The starting design is an antibody Fv, a pair of heavy and light variable domains, with no reliably predicted position on its target, Sporulation inhibitor A from Bacillales. Nothing here is measured in a lab: the structures and the verdict on each variant all come from computed predictions of the interface.

Target sequence: MNYQFHPSPRPSSLELLTDEQLLNIFELAVQAKASPDFIQIIENVLEGRNIPFLKEQLEELSKEVEE

Starting design: VH: QVQLVQSGAEVKKPGASVKVSCKASGYTFLLSEMNWVRQAPGQGLEWMGWILQGVGATDYAQKVQGRVTMTADTSTSTAYMDLRSLRSDDTAVYYCARQHIDYEYHAMDVWGQGTTVTVSS VL: DIVMTQTPLSLSVTPGQPASISCKSSQSLLYSNGYTYLYWYLQKPGQPPQLLIYEVSNRFSGVPDRFSGSGSGTDFTLKISRVEAEDVGIYYCMQSLRSPRTFGQGTKVEIK

The two are predicted to dock like this:
Amino acid sequence: MNYQFHPSPRPSSLELLTDEQLLNIFELAVQAKASPDFIQIIENVLEGRNIPFLKEQLEELSKEVEE
Amino acid sequence: QVQLVQSGAEVKKPGASVKVSCKASGYTFLLSEMNWVRQAPGQGLEWMGWILQGVGATDYAQKVQGRVTMTADTSTSTAYMDLRSLRSDDTAVYYCARQHIDYEYHAMDVWGQGTTVTVSS
Amino acid sequence: DIVMTQTPLSLSVTPGQPASISCKSSQSLLYSNGYTYLYWYLQKPGQPPQLLIYEVSNRFSGVPDRFSGSGSGTDFTLKISRVEAEDVGIYYCMQSLRSPRTFGQGTKVEIK
Repeated sequence: MNYQFHPSPRPSSLELLTDEQLLNIFELAVQAKASPDFIQIIENVLEGRNIPFLKEQLEELSKEVEE
Repeated sequence: QVQLVQSGAEVKKPGASVKVSCKASGYTFLLSEMNWVRQAPGQGLEWMGWILQGVGATDYAQKVQGRVTMTADTSTSTAYMDLRSLRSDDTAVYYCARQHIDYEYHAMDVWGQGTTVTVSS
Repeated sequence: DIVMTQTPLSLSVTPGQPASISCKSSQSLLYSNGYTYLYWYLQKPGQPPQLLIYEVSNRFSGVPDRFSGSGSGTDFTLKISRVEAEDVGIYYCMQSLRSPRTFGQGTKVEIK
């Protein structure tokens, strides 16, 4: 199977999370340098929520990563 | 490599509690689910629940809802399953099994060695 | 809960002969992302379960190519093209689409 649209953990993982928990897992994934595909999956789930100023929040959480 | 090492066998009386530990190594503990699966003597596998260690989110099977608590200590990379109000039909081997949420196969791919819990009068 | 039903519950196989195990789910395991959340595990005597097949047909790392999975929707099959002595144990199908995750009853494979 060469194409998987999104290699996402479904449906028992990310969809059960609150908005706050999902933002926390985003920050943890960035800090752990998880794959860009996985970070994108988290962002896609977050974009399906009604989070005020989501893009600004994600940018802020990403700035906390050191090289 | 990736390894899950569980605590040793337990013998308990009905009404007591048991807390089984599962120490993880060789992978990113915070980006995974820890599942707990039990197997009564001579019987099949029964999923009990999971914890997403990084955020503490849990989901429990209805059969054990109200009697089980799954926790994680991120500083020691250790997951715990606490089962209360034990009954004789809780006698089983208890396994921890991880699923790394960043991997495509979305499966319990690494299992601990099992912890035998015997509940007897 | 999604009920997973395996048949047969026991197989006695001459070494080198094929084996086939059926697994039927009470609901489709296909999700809107295109994934079918059906898995196969083997529990060898005295050991914890080990992953054989993920998402219907993909062999997990280190699994010999004599193991193959197939099926869709609610009907799935695990085949062993030539059973070897090391294949003895109990085979479980498992779904991971809906909570609780559920296993089939298991199929015990023995060598005769």

Binder residues carry H: for the heavy chain or L: for the light, and target residues have no prefix. Numbering runs sequentially along each chain. Each variant is made from the best design so far, called the template.

## Changing CDR-H2 and CDR-H3

How should H:p.Gly54Ile, H:p.Val55Ser and H:p.Glu104Asp together rank against the start? Below it in predicted binding.

The mutations give a flexible glycine a branched side chain, make its neighbour polar and shorten an acid. Neither design settles convincingly on the target, so contacts cannot explain the drop. The start remains the template.

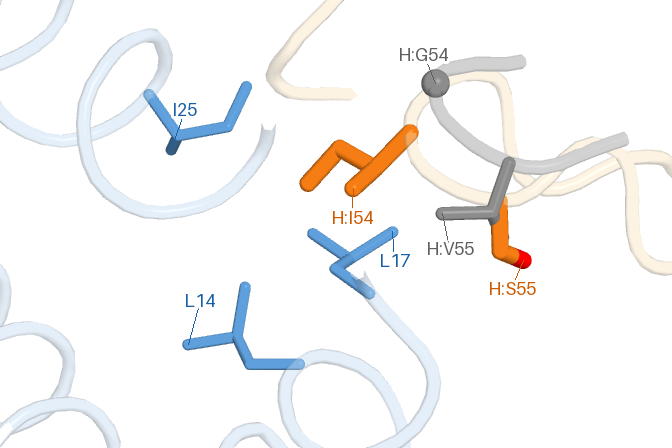
H:p.Val55Ser and H:p.Gly54Ile, with the old binder laid onto the new pose, old side chains gray, new ones orange, and target Leu14, Leu17 and Ile25 blue. Dashes in these pictures mark polar contacts in a single prediction; the text counts only contacts that most of the models share.

## Leucines in CDR-H3

Is binding worse or better with H:p.Gln99Leu, H:p.Ile101Leu and L:p.Arg98Gln? Far better, the prediction says.

A defined pose emerges, with H:Leu101 against Pro11 and Phe38, nonpolar rings that suit leucine. H:Leu99 and L:Gln98 make no consistent target contact, though they could help indirectly. All three mutations enter the template.

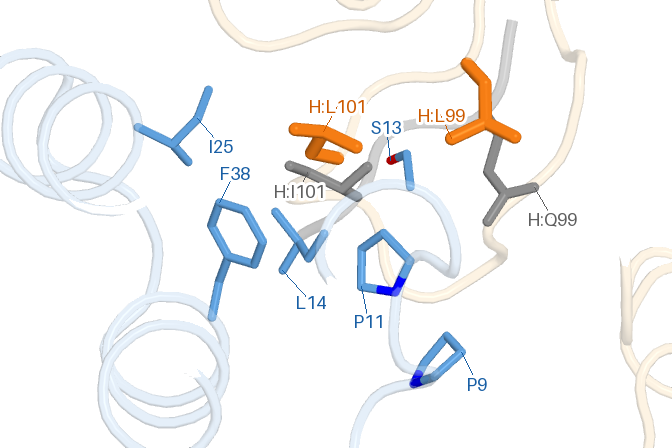
H:p.Ile101Leu and H:p.Gln99Leu with target Pro11, Leu14 and Phe38.

## Facing the target's helices

What do H:p.Leu30Tyr, H:p.Leu52Val and H:p.Val55Lys do to recognition? It is predicted to suffer badly.

In the template, H:Leu30 meets Leu28, H:Leu52 meets Leu17 and Ile25, and H:Val55 meets Gln21 and Ile25. The variant has no dependable pose. Resizing these side chains and adding a charge probably disrupts their fit to a largely oily surface.

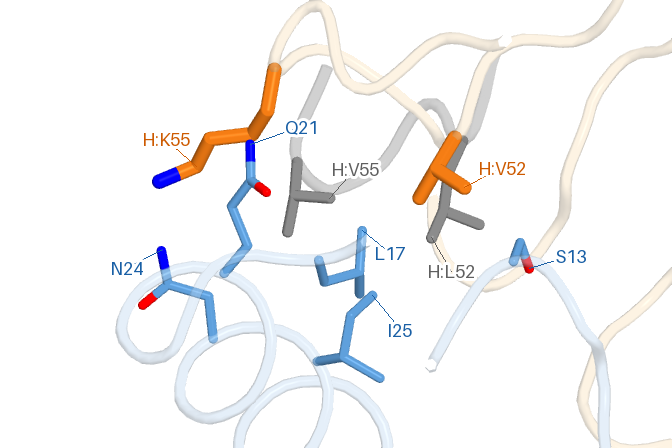
H:p.Val55Lys and H:p.Leu52Val laid onto the template's pose, with target Leu17, Gln21 and Ile25.

## Rings and an arginine

Are H:p.Leu31Phe, H:p.His106Tyr and L:p.Tyr35Arg neutral for binding? No, together they are predicted to be detrimental.

H:Phe31 keeps Leu28 and Ala29 and adds Ala32, Ala34 and Phe38. H:Tyr106 trades Pro9 for Arg10 and Ser12, and hydrogen-bonds to the Pro11 backbone. But the pose shifts, L:Arg35 gives up Pro9, and H:Asp102 loses Ala34 and its bond to the Ser35 backbone. More packing need not mean a better fit.

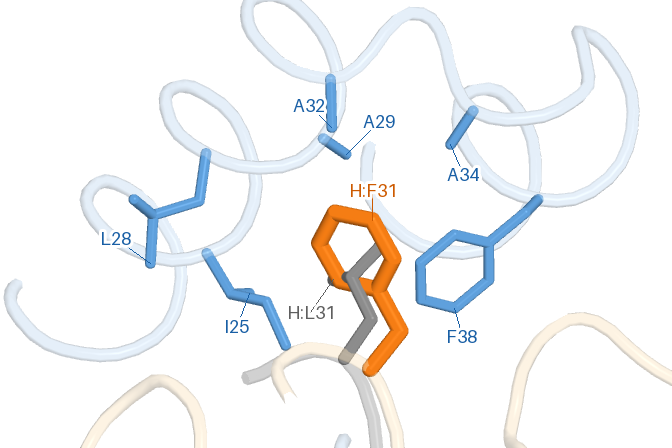
H:p.Leu31Phe with target Leu28, Ala29, Ala32, Ala34 and Phe38.

## Asparagines and an isomer

Where does a variant with H:p.Leu30Asn, H:p.Leu101Ile and L:p.Tyr35Asn rank? Far below the template in predicted binding.

The original residues rest against Leu28, against Pro11 and Phe38, and against Pro9, respectively. The variant cannot be placed with confidence. Small polar amides probably cover these surfaces poorly, and isoleucine's earlier branch may also matter.

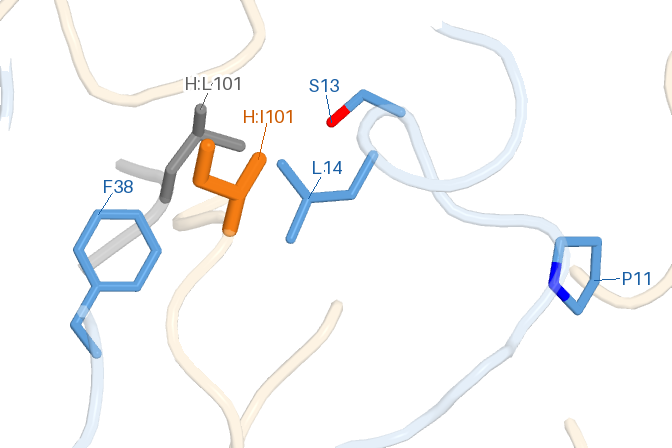
H:p.Leu101Ile with target Pro11, Leu14 and Phe38.

## Replacing two tyrosines

Do H:p.Tyr103Ser and L:p.Tyr35Asp make binding worse or better? Better, as modelled.

L:Asp35 exchanges packing against Pro9 for a hydrogen bond to Ser8. H:Ser103 grazes Arg10, where the tyrosine had no lasting contact. Elsewhere, H:Trp50 bonds to the Ser12 backbone, the H:Leu101 backbone bonds to Arg10, and L:Tyr31 meets Pro9. Smaller side chains may let this target loop settle in. Both mutations carry forward.

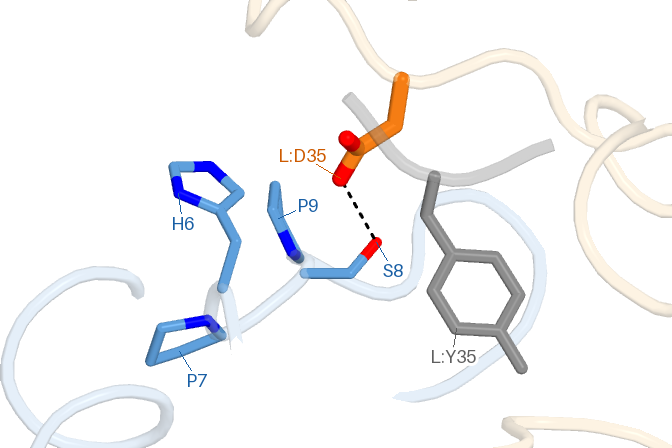
L:p.Tyr35Asp with target His6, Pro7, Ser8 and Pro9.

## Threonine, valine and lysine

How do H:p.Gly54Thr, L:p.Leu97Val and L:p.Arg101Lys affect recognition? It is expected to suffer greatly.

H:Thr54 makes fuller contact with Leu28, but the shorter L:Val97 only brushes Pro11. L:Lys101 loses arginine's hydrogen bonds to the side chain and backbone of Ser12, and H:Trp50 and L:Ser96 release that serine too. Positive charge alone seems a poor substitute for arginine's broad, hydrogen-donating tip.

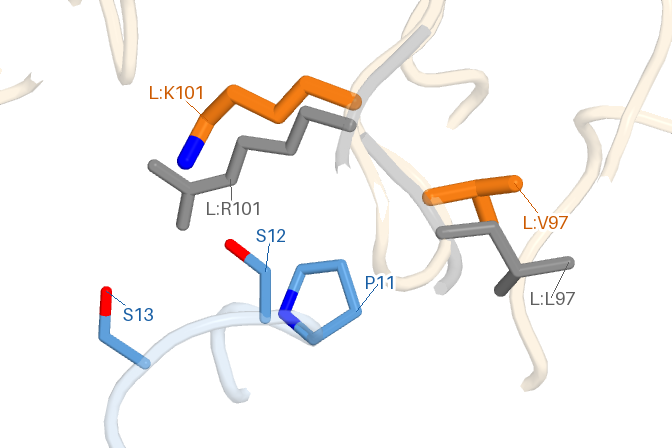
L:p.Arg101Lys and L:p.Leu97Val with target Pro11, Ser12 and Ser13.

## Polarity and bulk in CDR-H3

Is pairing H:p.Leu101Gln with H:p.Glu104Trp a neutral change? No, predicted binding falls sharply.

H:Leu101 lies against Phe38 in the template, while H:Glu104 has no regular partner. The variant lacks a clear pose, perhaps because glutamine suits the aromatic ring poorly or tryptophan disturbs the loop.

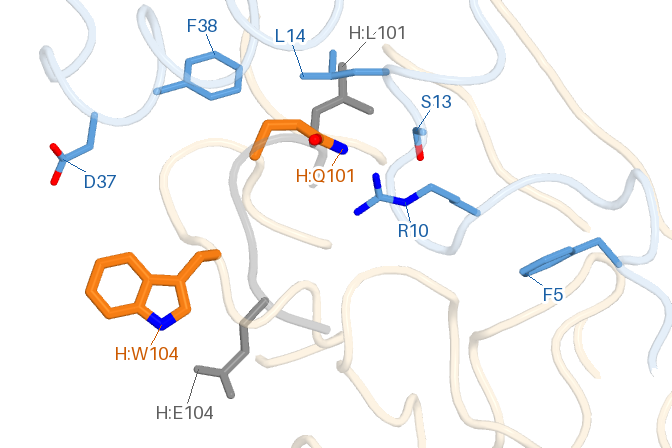
H:p.Leu101Gln and H:p.Glu104Trp with target Arg10, Leu14 and Phe38.

## Three nonpolar replacements

How does a variant with H:p.Ala57Leu, L:p.Tyr37Leu and L:p.Leu97Met compare with the template? Its predicted binding ranks lower.

H:Leu57 gains packing against Leu16 and Leu17. However, L:Leu37 has no hydroxyl to continue tyrosine's bonds to Ser8 and the Pro9 backbone, and both light-chain positions lose Pro11. The losses along the target loop appear to outweigh the gain.

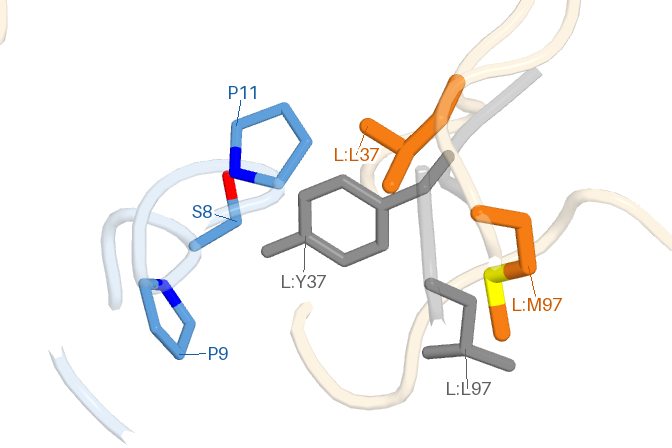
L:p.Tyr37Leu and L:p.Leu97Met with target Ser8, Pro9 and Pro11.

## Two light-chain charges

Is binding worse or better with L:p.Glu55Tyr and L:p.Arg101Thr? Worse, by prediction.

Position L:55 has no stable target contact before or after. L:Thr101 drops arginine's bonds to Ser12, the pose moves, and H:Trp50 loses its Ser12 bond too. Threonine is probably too short to take arginine's place.

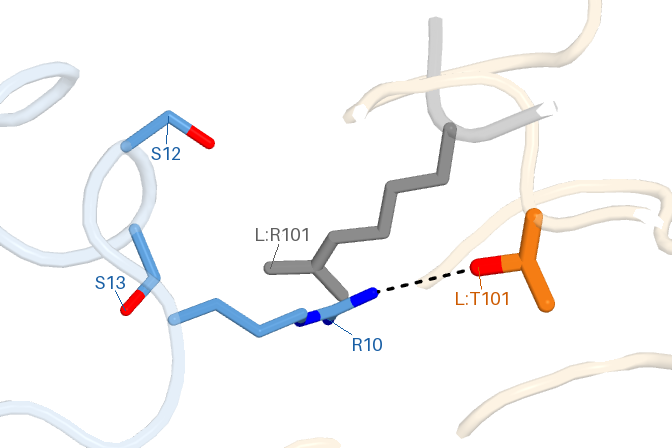
L:p.Arg101Thr with target Arg10, Ser12 and Ser13.

## Larger heavy-chain residues

What happens to recognition with H:p.Gly54Ile, H:p.Glu104Trp and H:p.His106Tyr? It is predicted to decline steeply.

The template's H:His106 lies against Arg10 and hydrogen-bonds to it, while H:Gly54 skims Leu28. No trustworthy pose survives. Crowding is plausible, since all three residues grow, but the culprit is unclear.

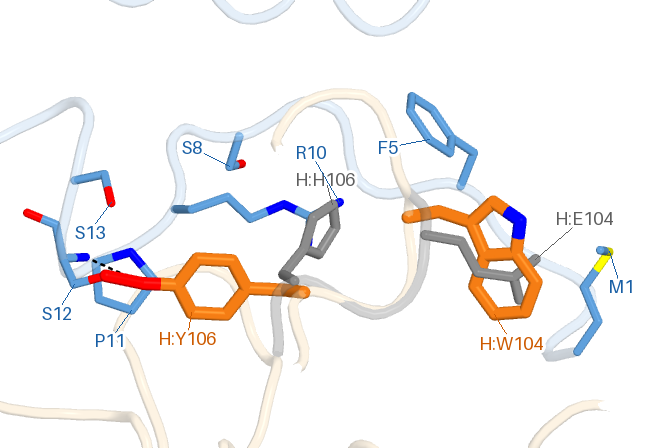
H:p.His106Tyr and H:p.Glu104Trp with target Phe5, Ser8 and Arg10.

## An acid and two branched residues

Are H:p.Leu52Ile, H:p.His106Asp and L:p.Ser96Thr neutral for binding? No, they are predicted to be beneficial.

H:Asp106 forms a salt bridge with Arg10 in place of histidine's hydrogen bond. H:Ile52 keeps Leu17 but loses Ile25, L:Thr96 preserves a backbone bond to Ser12, and L:Tyr37 releases the Pro9 backbone. Charge pairing is a plausible source of the gain, though it is not tested alone. All three mutations join the template.

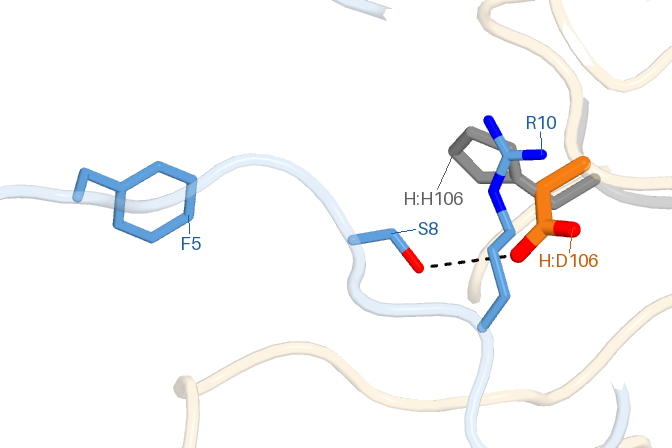
H:p.His106Asp with target Phe5, Ser8 and Arg10.

## More hydrophobic surface

Where do H:p.Ala57Leu and H:p.Leu101Phe place the design? Far below the template in computed binding.

H:Leu57 again reaches Leu16 and Leu17, and H:Phe101 adds Leu14 while keeping Phe38 and its backbone bond to Arg10. Meanwhile H:Val55 loses Asn24 and H:Asp59 loses Leu16. These exchanges do not readily explain so large a fall.

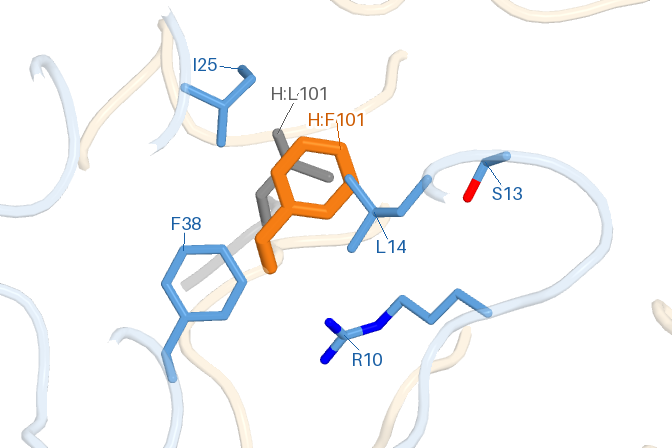
H:p.Leu101Phe with target Arg10, Leu14 and Phe38.

## Branching in CDR-H1 and CDR-H3

Is binding worse or better with H:p.Leu31Ile and H:p.Asp102Val? Much worse, as predicted.

H:Ile31 keeps Leu28 and Ala29 and adds Phe38. H:Val102 retains only Phe38, giving up Ala34 and aspartate's hydrogen bonds to the Ser35 side chain and backbone. Valine's side chain cannot accept such bonds, which likely contributes.

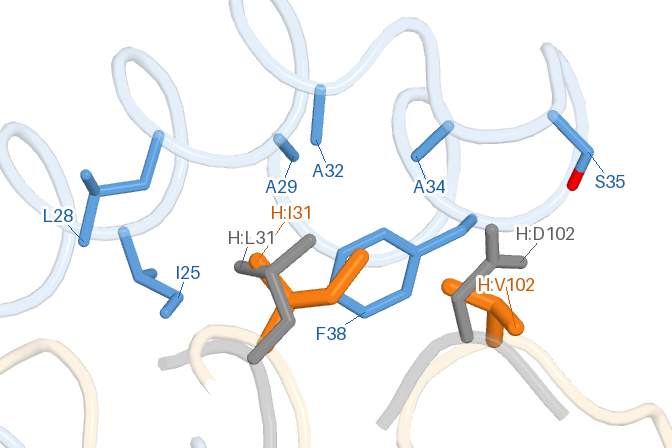
H:p.Leu31Ile and H:p.Asp102Val with target Leu28, Ala29, Ser35 and Phe38.

## Opposite the serines

How does recognition respond to H:p.Glu33Ile and L:p.Tyr37Met? It suffers heavily in the prediction.

H:Ile33 loses glutamate's hydrogen bond to Ser13, and L:Met37 loses tyrosine's bond to Ser8 and its packing against Pro11. H:Trp50 and L:Thr96 also lose their bonds to Ser12. These serines seem to need polar partners.

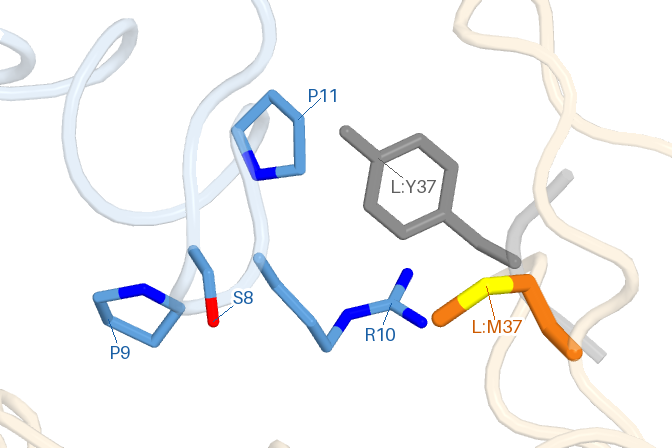
L:p.Tyr37Met with target Ser8, Pro9, Arg10 and Pro11.

## From acids to amides

Are H:p.Asp102Asn and L:p.Asp35Asn neutral changes? No, together they reduce predicted binding.

H:Asn102 still bonds to the Ser35 side chain but no longer to its backbone. L:Asn35 turns a glancing contact into a bond with the His6 backbone. Aspartate at H:102 may be the better acceptor for a backbone NH, consistent with the valine result.

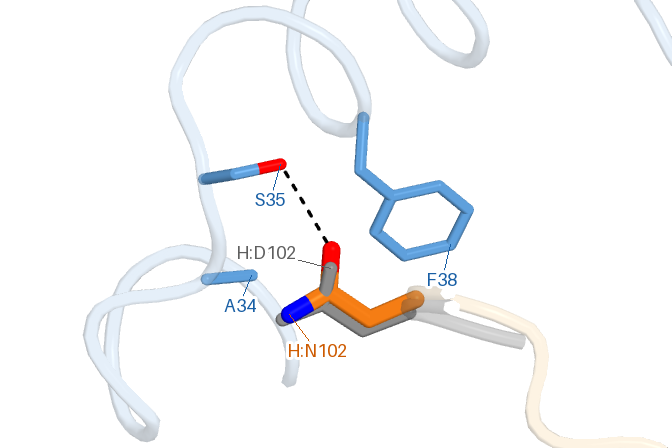
H:p.Asp102Asn with target Ala34, Ser35 and Phe38.

## Close chemical relatives

How do H:p.Leu31Val, H:p.Leu101Ile and L:p.Tyr37Phe rank against the template? Below it in modelled binding.

H:Val31 trades Ala29 for Ile25. H:Ile101 loses Phe38 and the backbone bond to Arg10, and the H:Asp106 salt bridge disappears. L:Phe37 keeps Pro11 but lacks the hydroxyl for Ser8. Exact shape and polar groups both appear to matter.

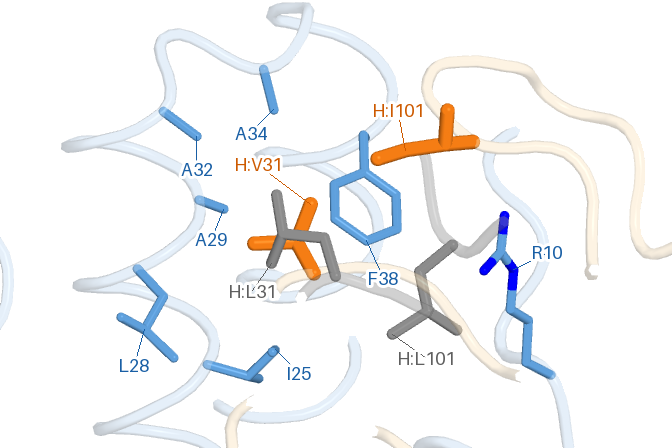
H:p.Leu31Val and H:p.Leu101Ile with target Arg10, Ile25, Leu28 and Phe38.

## Three polar swaps

Is binding worse or better with H:p.Glu33Asp, L:p.Asp35Asn and L:p.Arg101Ser? It is predicted to be far worse.

In the template, H:Glu33 bonds to Ser13, L:Arg101 bonds to Ser12, and L:Asp35 lightly touches His6 through Ser8. The variant finds no convincing position, possibly because the shortened side chains cannot reach their serines.

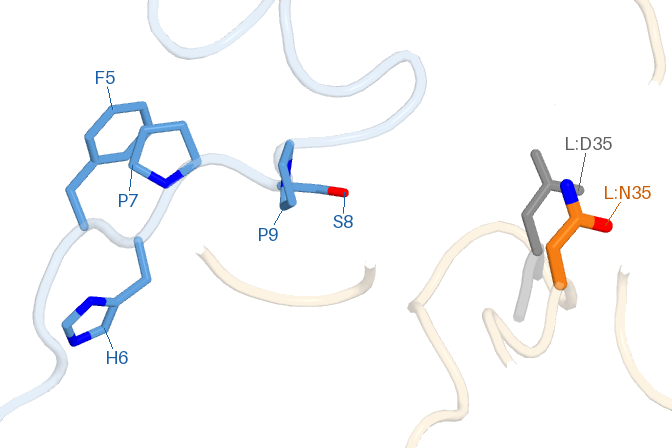
L:p.Asp35Asn with target His6, Pro7 and Ser8.

## What the target wants

The best design is the template from the twelfth variant. It carries H:p.Leu52Ile, H:p.Gln99Leu, H:p.Ile101Leu, H:p.Tyr103Ser, H:p.His106Asp, L:p.Tyr35Asp, L:p.Ser96Thr and L:p.Arg98Gln. Its predicted binding is far better than the start's, with moderate confidence in the interface.

Final design: VH: QVQLVQSGAEVKKPGASVKVSCKASGYTFLLSEMNWVRQAPGQGLEWMGWIIQGVGATDYAQKVQGRVTMTADTSTSTAYMDLRSLRSDDTAVYYCARLHLDSEYDAMDVWGQGTTVTVSS VL: DIVMTQTPLSLSVTPGQPASISCKSSQSLLYSNGDTYLYWYLQKPGQPPQLLIYEVSNRFSGVPDRFSGSGSGTDFTLKISRVEAEDVGIYYCMQTLQSPRTFGQGTKVEIK

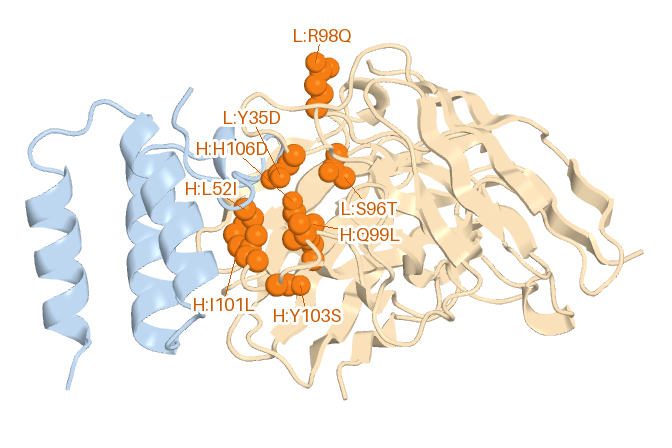
The final complex, with the target pale blue, the binder pale orange and side chains that differ from the start as orange spheres.

Because mutations always come in groups, preferences at single positions are inferences. Along the target loop from Ser8 to Ser13, the predictions favor specific polar partners: tyrosine at L:37 for Ser8, aspartate at H:106 for Arg10, arginine at L:101 and tryptophan at H:50 for Ser12, and glutamate at H:33 for Ser13. L:Tyr31, L:Tyr37 and L:Leu97 supply nonpolar surface for the loop's prolines.

On the helices, they favor medium-sized aliphatic residues: H:Leu101 against Phe38, H:Leu31 against Leu28 and Ala29, H:Ile52 against Leu17, and H:Val55 against Gln21, Asn24 and Ile25. Beside Phe38, they prefer aspartate at H:102 to hold Ser35.

The predictions discourage removing or shortening the serines' partners, adding bulk merely to touch more of the target, and assuming that lysine can replace arginine at L:101 or isoleucine can replace leucine at H:101.